A leucine on a strand, with acids for neighbors: designing a helical binder against RimM

At the heart of this site is a leucine on a strand of the target, a greasy side chain on a surface that also carries glutamates. A binder that settles here has to cover oil and answer negative charge at the same time, often with residues one helical turn apart. The target is the ribosome maturation factor RimM from Clostridia, a protein that helps assemble the small ribosomal subunit. The binder is a minibinder of 64 residues whose contacts come from two helices. Every structure and every binding effect described here is a computer prediction, and none has been measured.

The target sequence is: MAEKLITIGEIIRHQGNKGEVRVKPLTDFIERFEMLDRVYLVKNRIKKEVYLEDVWYHKQFVILKFEGFDGISEAIDHKGYLIQIAEEEKVELAEDDYYVDEIIGIEVYTKNGEYLGTLQEVLETGANDVYIVNNDGEELLLPAIKDVILNVDLSEQKMVVKLLPGLR

The starting binder sequence is: QNYYYRLLRILKKQFKNAKKILKQLKKNADSSEENKEKYKIQKKFVKLLFNQRLFVYKLYKASQ

Predicted starting complex, target first:
């Protein structure tokens, strides 16, 4: 099945002499460039796969460094190329058999017994809900997925979670 | 308004932390099946965090 690509920017010129390119963003969420690993550079009939090494911002422009772009010649050669990405895949939903009203206010702990706070809000994203846990004004955002939400005890009003690397 | 901005800051930190760990796992991914699986799980998790940032960003824009 052919992968649908969306355009997120255009290379308008080189930046410096070490292979960096200046990009005009064509997306309203400019921080999207921070999340990218692989993109496609597209012009006319040419489509090439490249990997990002680094991203900066300068005013309304994004500065990108690609692997293999080590000098000004490569950056200049790509003036006018569009930067395209595949549409983002949804992560599969965790199954959820309880109503939000029943879990608001539930106390949240790690498997080792560390208190993380109380569940204040559930953001329903259409893919994976976000549980917003608050402990004295400090918020912790947890994805409602099986790898994170280990157990919910409605009678004890206690939720046990696993903090995947990066959640905290 | 500033509520969603605060959530975006938290998600950005989570994303950066998770991506740093993903880079570390990539270095050792081929050393064992266990390390390869850790890398695959972390990669999916980084994508999930990106989608959450995008969703909350849309809420932030709508609240302005």
């Amino acid at each position: 099945m052919a992968e649908k690509l969306i355009t997120i920017g255009e290379i308008i010129r080189h930046q410096g002499n070490k292979g960096e390119v200046r990009v005009k963003p064509l997306t309203d969420f400019i921080e999207r460039f921070e999340m990218l690993d692989r993109v496609y550079l597209v012009k006319n009939r040419i489509k090439k796969e490249v990997y990002l090494e680094d991203v900066w911002y300068h005013k309304q422009f994004v500065i990108l460094k690609f692997e293999g772009f080590d000098g000004i010649s490569e950056a200049i050669d790509h003036k006018g190329y569009l930067i395209q990405i595949a549409e983002e895949e949804k992560v599969e939903l965790a199954e959820d058999d309880y109503y939000v009203d029943e879990i608001i206010g539930i106390e949240v702990y790690t498997k080792n017994g560390e208190y993380l706070g109380t569940l204040q809000e559930v953001l329903e994203t259409g893919a994976n809900d976000v549980y917003i846990v608050n402990n004295d004004g400090e918020e912790l955002l947890l994805p409602a997925i099986k790898d994170v939400i280990l157990n919910v005890d409605l009678s004890e009003q206690k939720m046990v979670v696993k903090l995947l690397p990066g959640l905290r | 308004q500033n509520y969603y901005y605060r959530l975006l800051r938290i998600l950005k930190k989570q994303f950066k932390n998770a991506k740093k760990i993903l880079k570390q796992l990539k270095k050792n991914a081929d050393s064992s099946e266990e390390n390869k699986e850790k890398y695959k799980i972390q990669k999916k998790f980084v994508k999930l965090l990106f989608n959450q940032r995008l969703f909350v960003y849309k809420l932030y824009k709508a609240s302005q």

The central leucine is L141 of the target. In the starting model, L7, I10 and L11 on the binder's first helix lie against it, while R6 forms a salt bridge with the target's E139 and Y3 hydrogen-bonds to the target's E121. The second helix covers a different stretch, including the target's L164 and L167, the loop around N128, and the helical residues R32 and M35. Changes are tried on the best design so far, which we call the current lead. At first, that is the starting binder.

It is through K13R that the binder is first modified, and its predicted affinity for the target holds steady. K13 is on helix 1 and has no steady contact with the target, and neither does R13. The change also keeps the positive charge, so there is little reason to expect an effect. The starting binder remains the current lead.

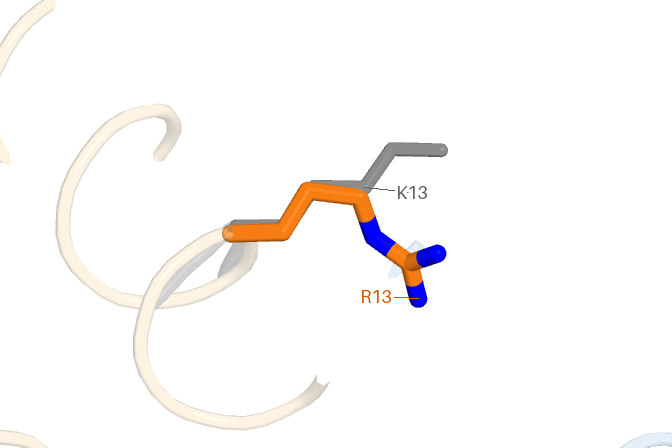
K13R on the binder, with the old side chain gray, the new one orange and the target's residues blue, though none is close enough to be drawn here. Dashes in these pictures mark polar contacts in a single prediction; the description keeps to bonds found in a majority of the models.

With N17D, the binder is expected to bind just as tightly as the current lead. N17, also on helix 1, rests against the target's G166, and D17 makes only slight contact there. Glycine has no side chain to grip, which may be why so little depends on this contact. The lead does not change.

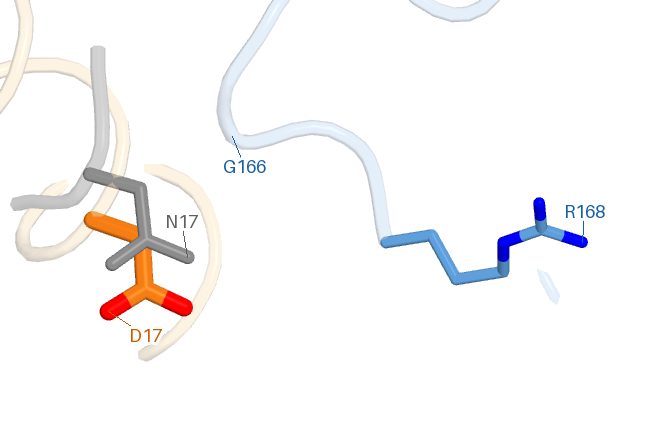
N17D on the binder, shown with the target's G166 and R168.

It seems that the N17Y mutant binds the target about as strongly as the current lead, again by prediction. The large aromatic ring of Y17 keeps the contact with G166, and the binder's Q14 now touches that glycine too. A small polar residue, an acid and a bulky ring all give about the same result at position 17, which suggests a tolerant spot. The starting binder is still the lead.

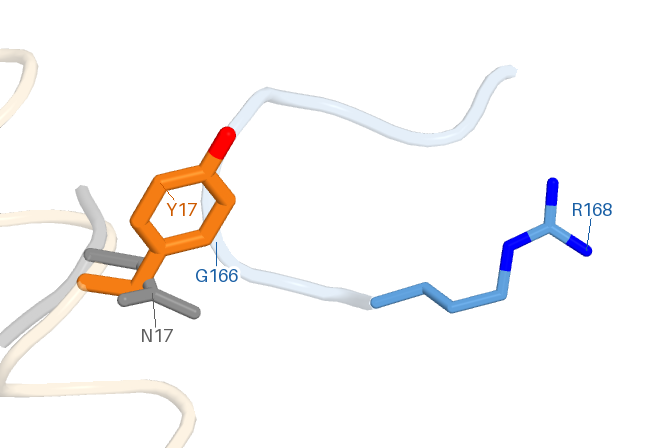
N17Y on the binder, shown with the target's G166 and R168.

Owing to Y3A + I10M + R53N, the complex is predicted to weaken. In the lead, Y3 hydrogen-bonds to the target's E121, I10 lies against E139 and L141, and R53 on helix 2 forms a salt bridge with E34 and covers M35. The mutant's modelled pose is too uncertain for its new contacts to be read. Alanine cannot make a side-chain hydrogen bond and asparagine carries no charge, so lost polar contacts are a plausible cause, but the three changes came together and none can be blamed alone. The mutant is set aside.

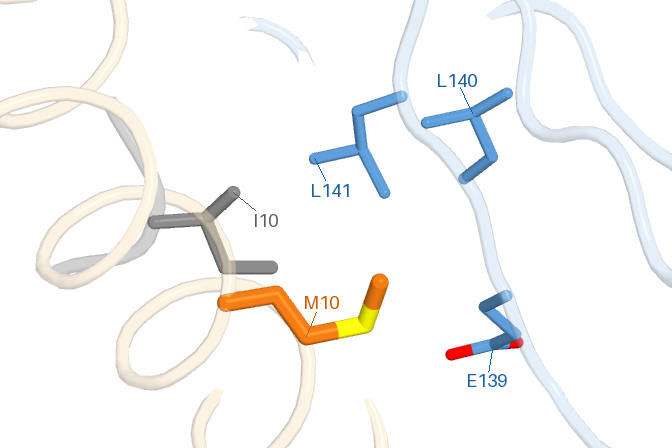
I10M on the binder, shown with the target's E139, L140 and L141.

Predicted affinity for the L48T mutant goes up. L48 sits on helix 2 and touches the target's V91, N128, P143 and I145, whereas T48 keeps only N128 and P143. Nearby, the binder's I41 gains contact with D147 and L164, and the side chain of Q52 now hydrogen-bonds to the backbone of N128, while F50 loses its contact with E88. A smaller, more polar side chain may let its neighbors settle better, although that is an inference. L48T is carried forward, and the mutant becomes the current lead.

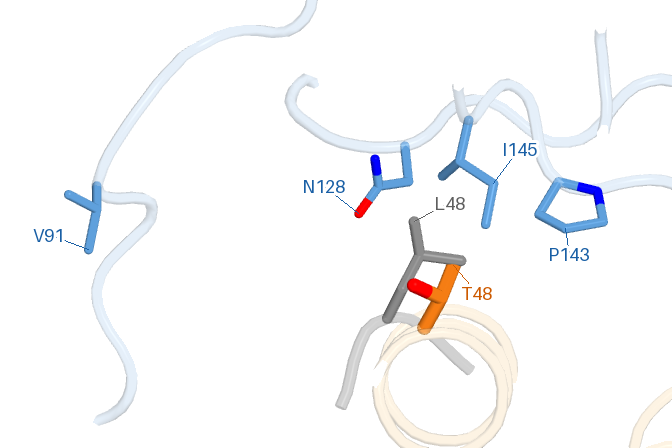
L48T on the binder, shown with the target's V91, N128, P143 and I145.

Next comes Y3K + K44R, with a predicted gain of affinity over the current lead. At position 3, near the start of helix 1, a tyrosine hydrogen-bonded to the target's E121 gives way to a lysine that forms a salt bridge with it. At position 44, on helix 2, a lysine only grazing D147 gives way to an arginine that forms a salt bridge with it. Both changes set a positive charge against a target acid, which probably helps, but the pair was tried together and the credit cannot be divided. Both are carried forward.

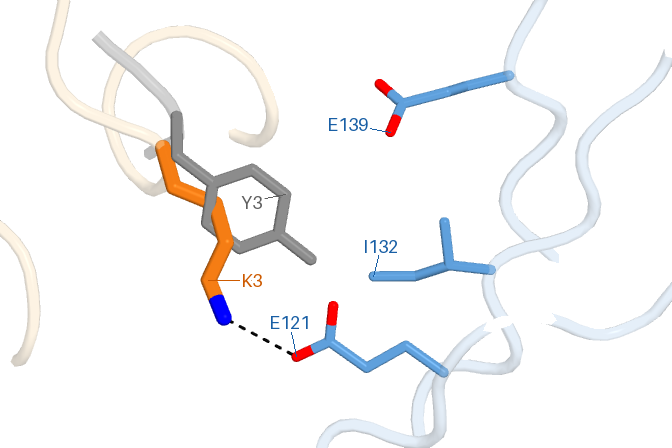
Y3K on the binder, shown with the target's E121, I132 and E139.

It is through K19Y that the binder is modified next, and its predicted affinity for the target rises. K19, toward the far end of helix 1, uses its side chain to hydrogen-bond to the backbone of the target's E34. Y19 keeps that hydrogen bond and also reaches M35, so the tyrosine may help by adding a ring against a hydrophobic residue. Elsewhere, the binder's K43 gains a salt bridge with D37 and R44 touches V91, while R53 gives up its salt bridge with E34. The mutant becomes the current lead.

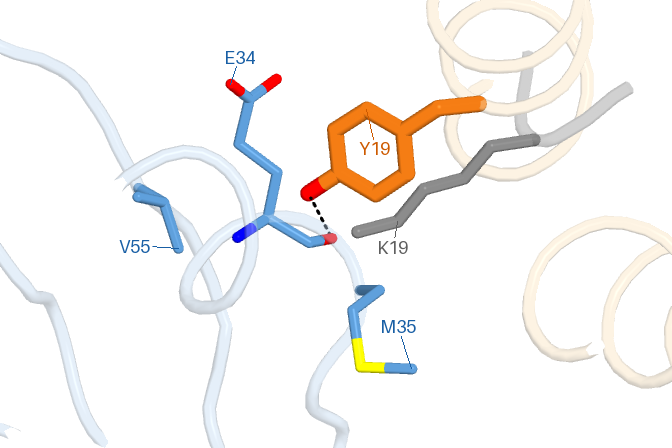
K19Y on the binder, shown with the target's E34, M35 and V55.

With L11F + F15K + Q42R, the binder is expected to bind far less tightly. F11 still covers the target's L141 and adds V130, and R42 keeps both the contact with P165 and the side-chain hydrogen bond to its backbone. The clearest local loss is at position 15, where F15 lies against E31 and M35 but K15 only grazes E31. On helix 2, I41 loses D147 and L164, and R44 loses V91, although L49 gains P143. Giving up the hydrophobic contact with M35 probably hurts, but no single change is isolated here. The lead stays as it was.

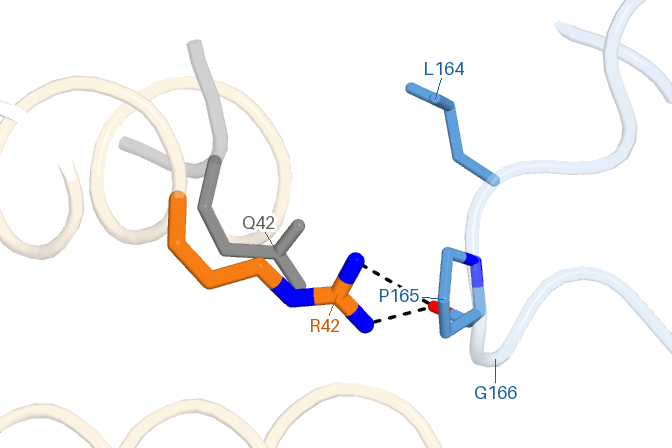
Q42R on the binder, shown with the target's L164, P165 and G166.

It seems that the Q14F mutant binds the target far less strongly than the current lead, according to the prediction. The side chain of Q14, in the middle of helix 1, hydrogen-bonds to the backbone of both L141 and L167. F14 touches L140, L141 and L167, yet it cannot make those hydrogen bonds, and the binder's F45 also loses G166. The likely lesson is that added hydrophobic contact does not repay two lost hydrogen bonds. The mutant is not kept.

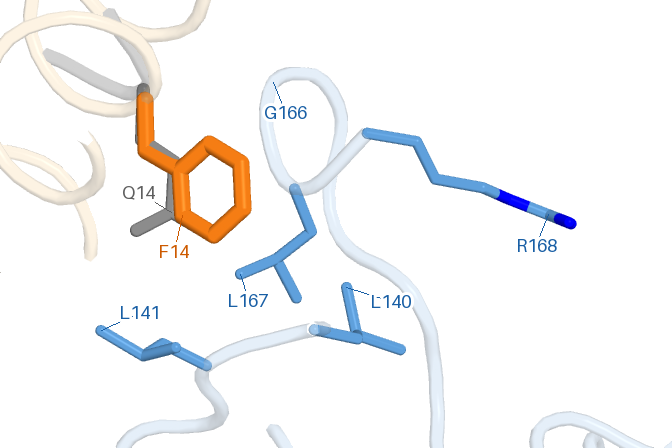
Q14F on the binder, shown with the target's L140, L141, G166, L167 and R168.

Owing to K47F, the complex neither gains nor loses, and it is predicted to stay as strong as before. K47 on helix 2 makes only light contact with the target's M35 and E89, while F47 covers R32, M35 and E88. The binder's Y57 loses F29 at the same time. The extra contact brings no predicted benefit, perhaps because the ring replaces a charged residue that sat near acids. The lead is unchanged.

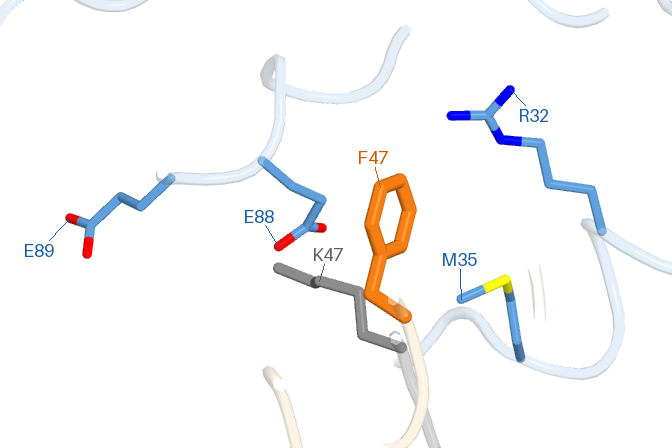
K47F on the binder, shown with the target's R32, M35, E88 and E89.

Predicted affinity for the R53K mutant goes up. In the current lead, R53 on helix 2 forms a salt bridge with the target's E31, and K53 only brushes F29 and E31. The positive charge is kept, but a listed salt bridge is lost, so the contacts do not explain the gain. R53K is carried forward all the same, and the mutant becomes the lead.

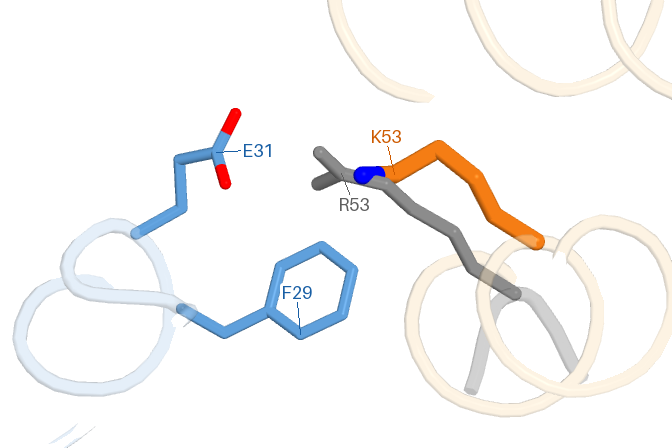
R53K on the binder, shown with the target's F29 and E31.

For L7I, the predicted outcome is no change in affinity. L7 on helix 1 covers the target's I132 and L141, and I7 covers both and reaches L123 as well. The binder's K43 loses its contact with D37. Leucine and isoleucine are similar in size and equally greasy, which fits the even result. The current lead stays in place.

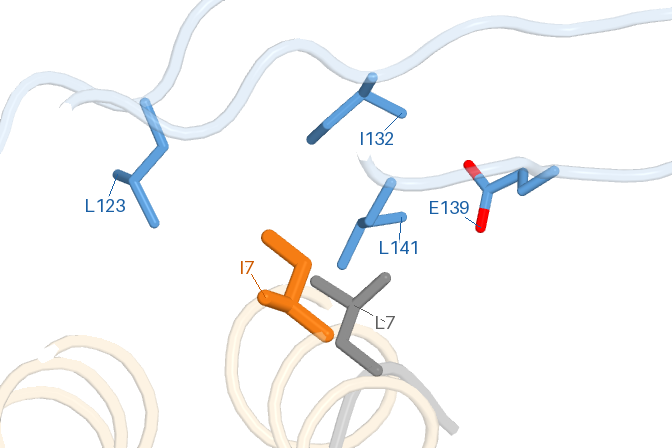
L7I on the binder, shown with the target's L123, I132, E139 and L141.

It is through K23M that the binder is modified here, and its predicted affinity for the target holds steady. Neither K23 nor M23 has a steady contact with the target, so this swap of a charged side chain for a hydrophobic one happens away from the interface. K43 again loses its contact with D37, with no visible cost. The lead does not change.

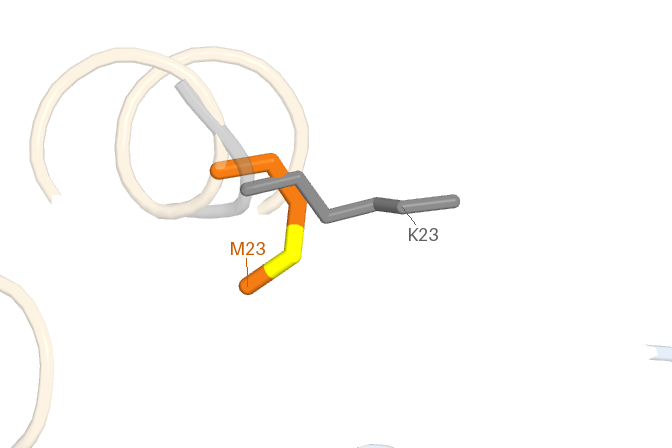
K23M on the binder, with no target residue close enough to be drawn.

With L7I + F45L + L54N, the binder is expected to bind more tightly. I7 again adds L123 to its contacts. On helix 2, F45 touches the target's P143, L164, G166 and L167, while L45 keeps only L164 and L167; L54 lies against F29, while N54 has no steady contact. Around them, the binder's F15 moves from M35 to F29, Y19 trades its packing on E34 for E31, L49 gains L167, and K43 loses its contact with D37. L7I alone made no difference, so the gain probably comes from F45L, L54N or the combination, and the contact list does not say which. All three are carried forward in the new lead.

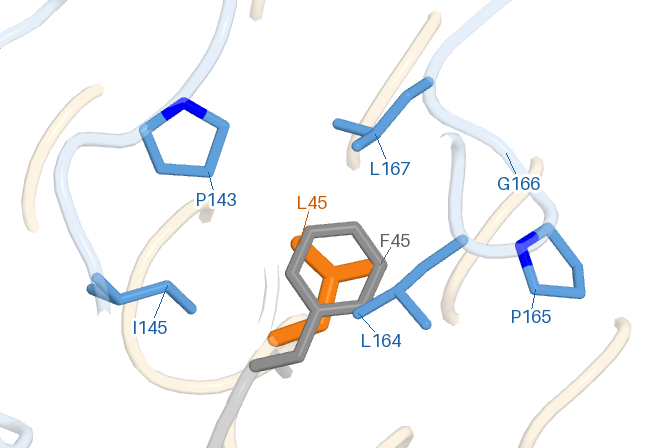
F45L on the binder, shown with the target's P143, I145, L164, P165, G166 and L167.

It seems that the Q42N + T48R mutant binds the target far less strongly than the current lead, again by prediction. The side chain of Q42 on helix 2 hydrogen-bonds to the backbone of the target's P165, and the shorter N42 loses that bond, only skimming L164 and P165. R48 touches N128 and I145, and the binder's K47 gains a salt bridge with E88, but neither rescues the design. The lost hydrogen bond is a likely contributor, though the large arginine may matter as well. The pair is dropped.

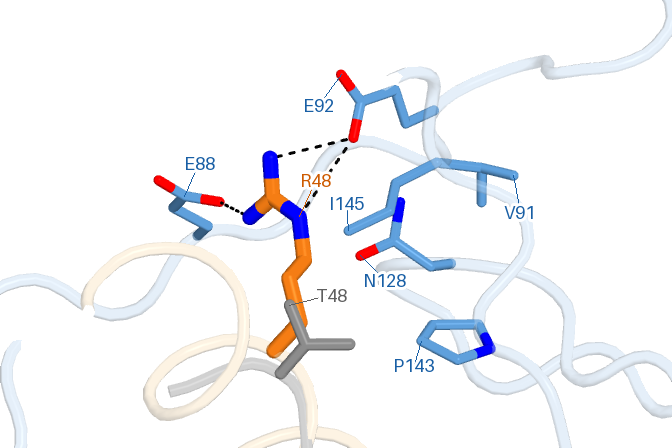
T48R on the binder, shown with the target's E88, V91, E92, N128, P143 and I145.

Owing to Y4V, the complex is predicted to be neither stronger nor weaker. Y4, near the start of helix 1, only grazes the target's L123, and V4 has no steady contact at all. With so little contact to lose, an even result is unsurprising. The current lead stands.

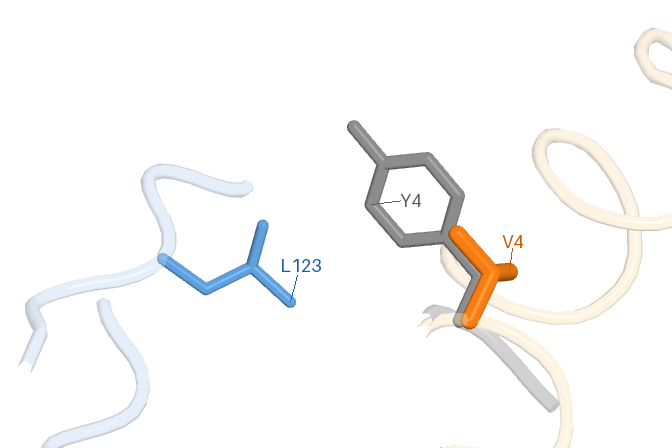
Y4V on the binder, shown with the target's L123.

The best design overall is therefore the L7I + F45L + L54N mutant, which also carries Y3K, K19Y, K44R, L48T and R53K. It is predicted to bind far better than the starting binder.

The final binder sequence is: QNKYYRILRILKKQFKNAYKILKQLKKNADSSEENKEKYKIQKRLVKTLFNQKNFVYKLYKASQ

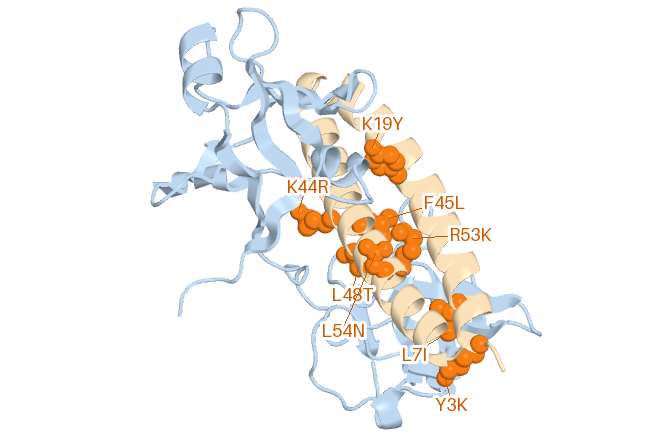
The whole final complex, with the target pale blue, the binder pale orange, and the side chains that differ from the start shown as orange spheres.

What does this target want from a binder? On helix 1, the predictions favor aliphatic side chains at 7, 10 and 11 to cover L141, and position 7 accepts leucine or isoleucine equally. Position 14 needs its glutamine, whose side chain holds the backbone of L141 and L167; phenylalanine there is costly. Tyrosine suits position 19, beside E31 and E34. An aromatic residue at 15 looks worth keeping, though lysine was tried there only alongside other changes.

Positive charge belongs opposite the target's acids: K3 with E121, R6 with E139, K43 with D37 and R44 with D147. The support for K3 and R44 comes from a shared trial. Lysine is favored over arginine at 53, for reasons the contacts do not show.

On helix 2, threonine is favored over leucine at 48, and arginine there appeared in a much weaker pair. Glutamine at 42 is the safe choice, since both replacements came in designs predicted to be far weaker, though never alone. Leucine at 45 and asparagine at 54 belong to a successful set whose credit is shared. Positions 4, 13, 17, 23 and 47 tolerated the changes tried, so they offer little to gain from those swaps. Above all, the predictions advise against trading a side-chain hydrogen bond to the target's backbone for more hydrophobic surface, and against counting contacts as if each one were a gain.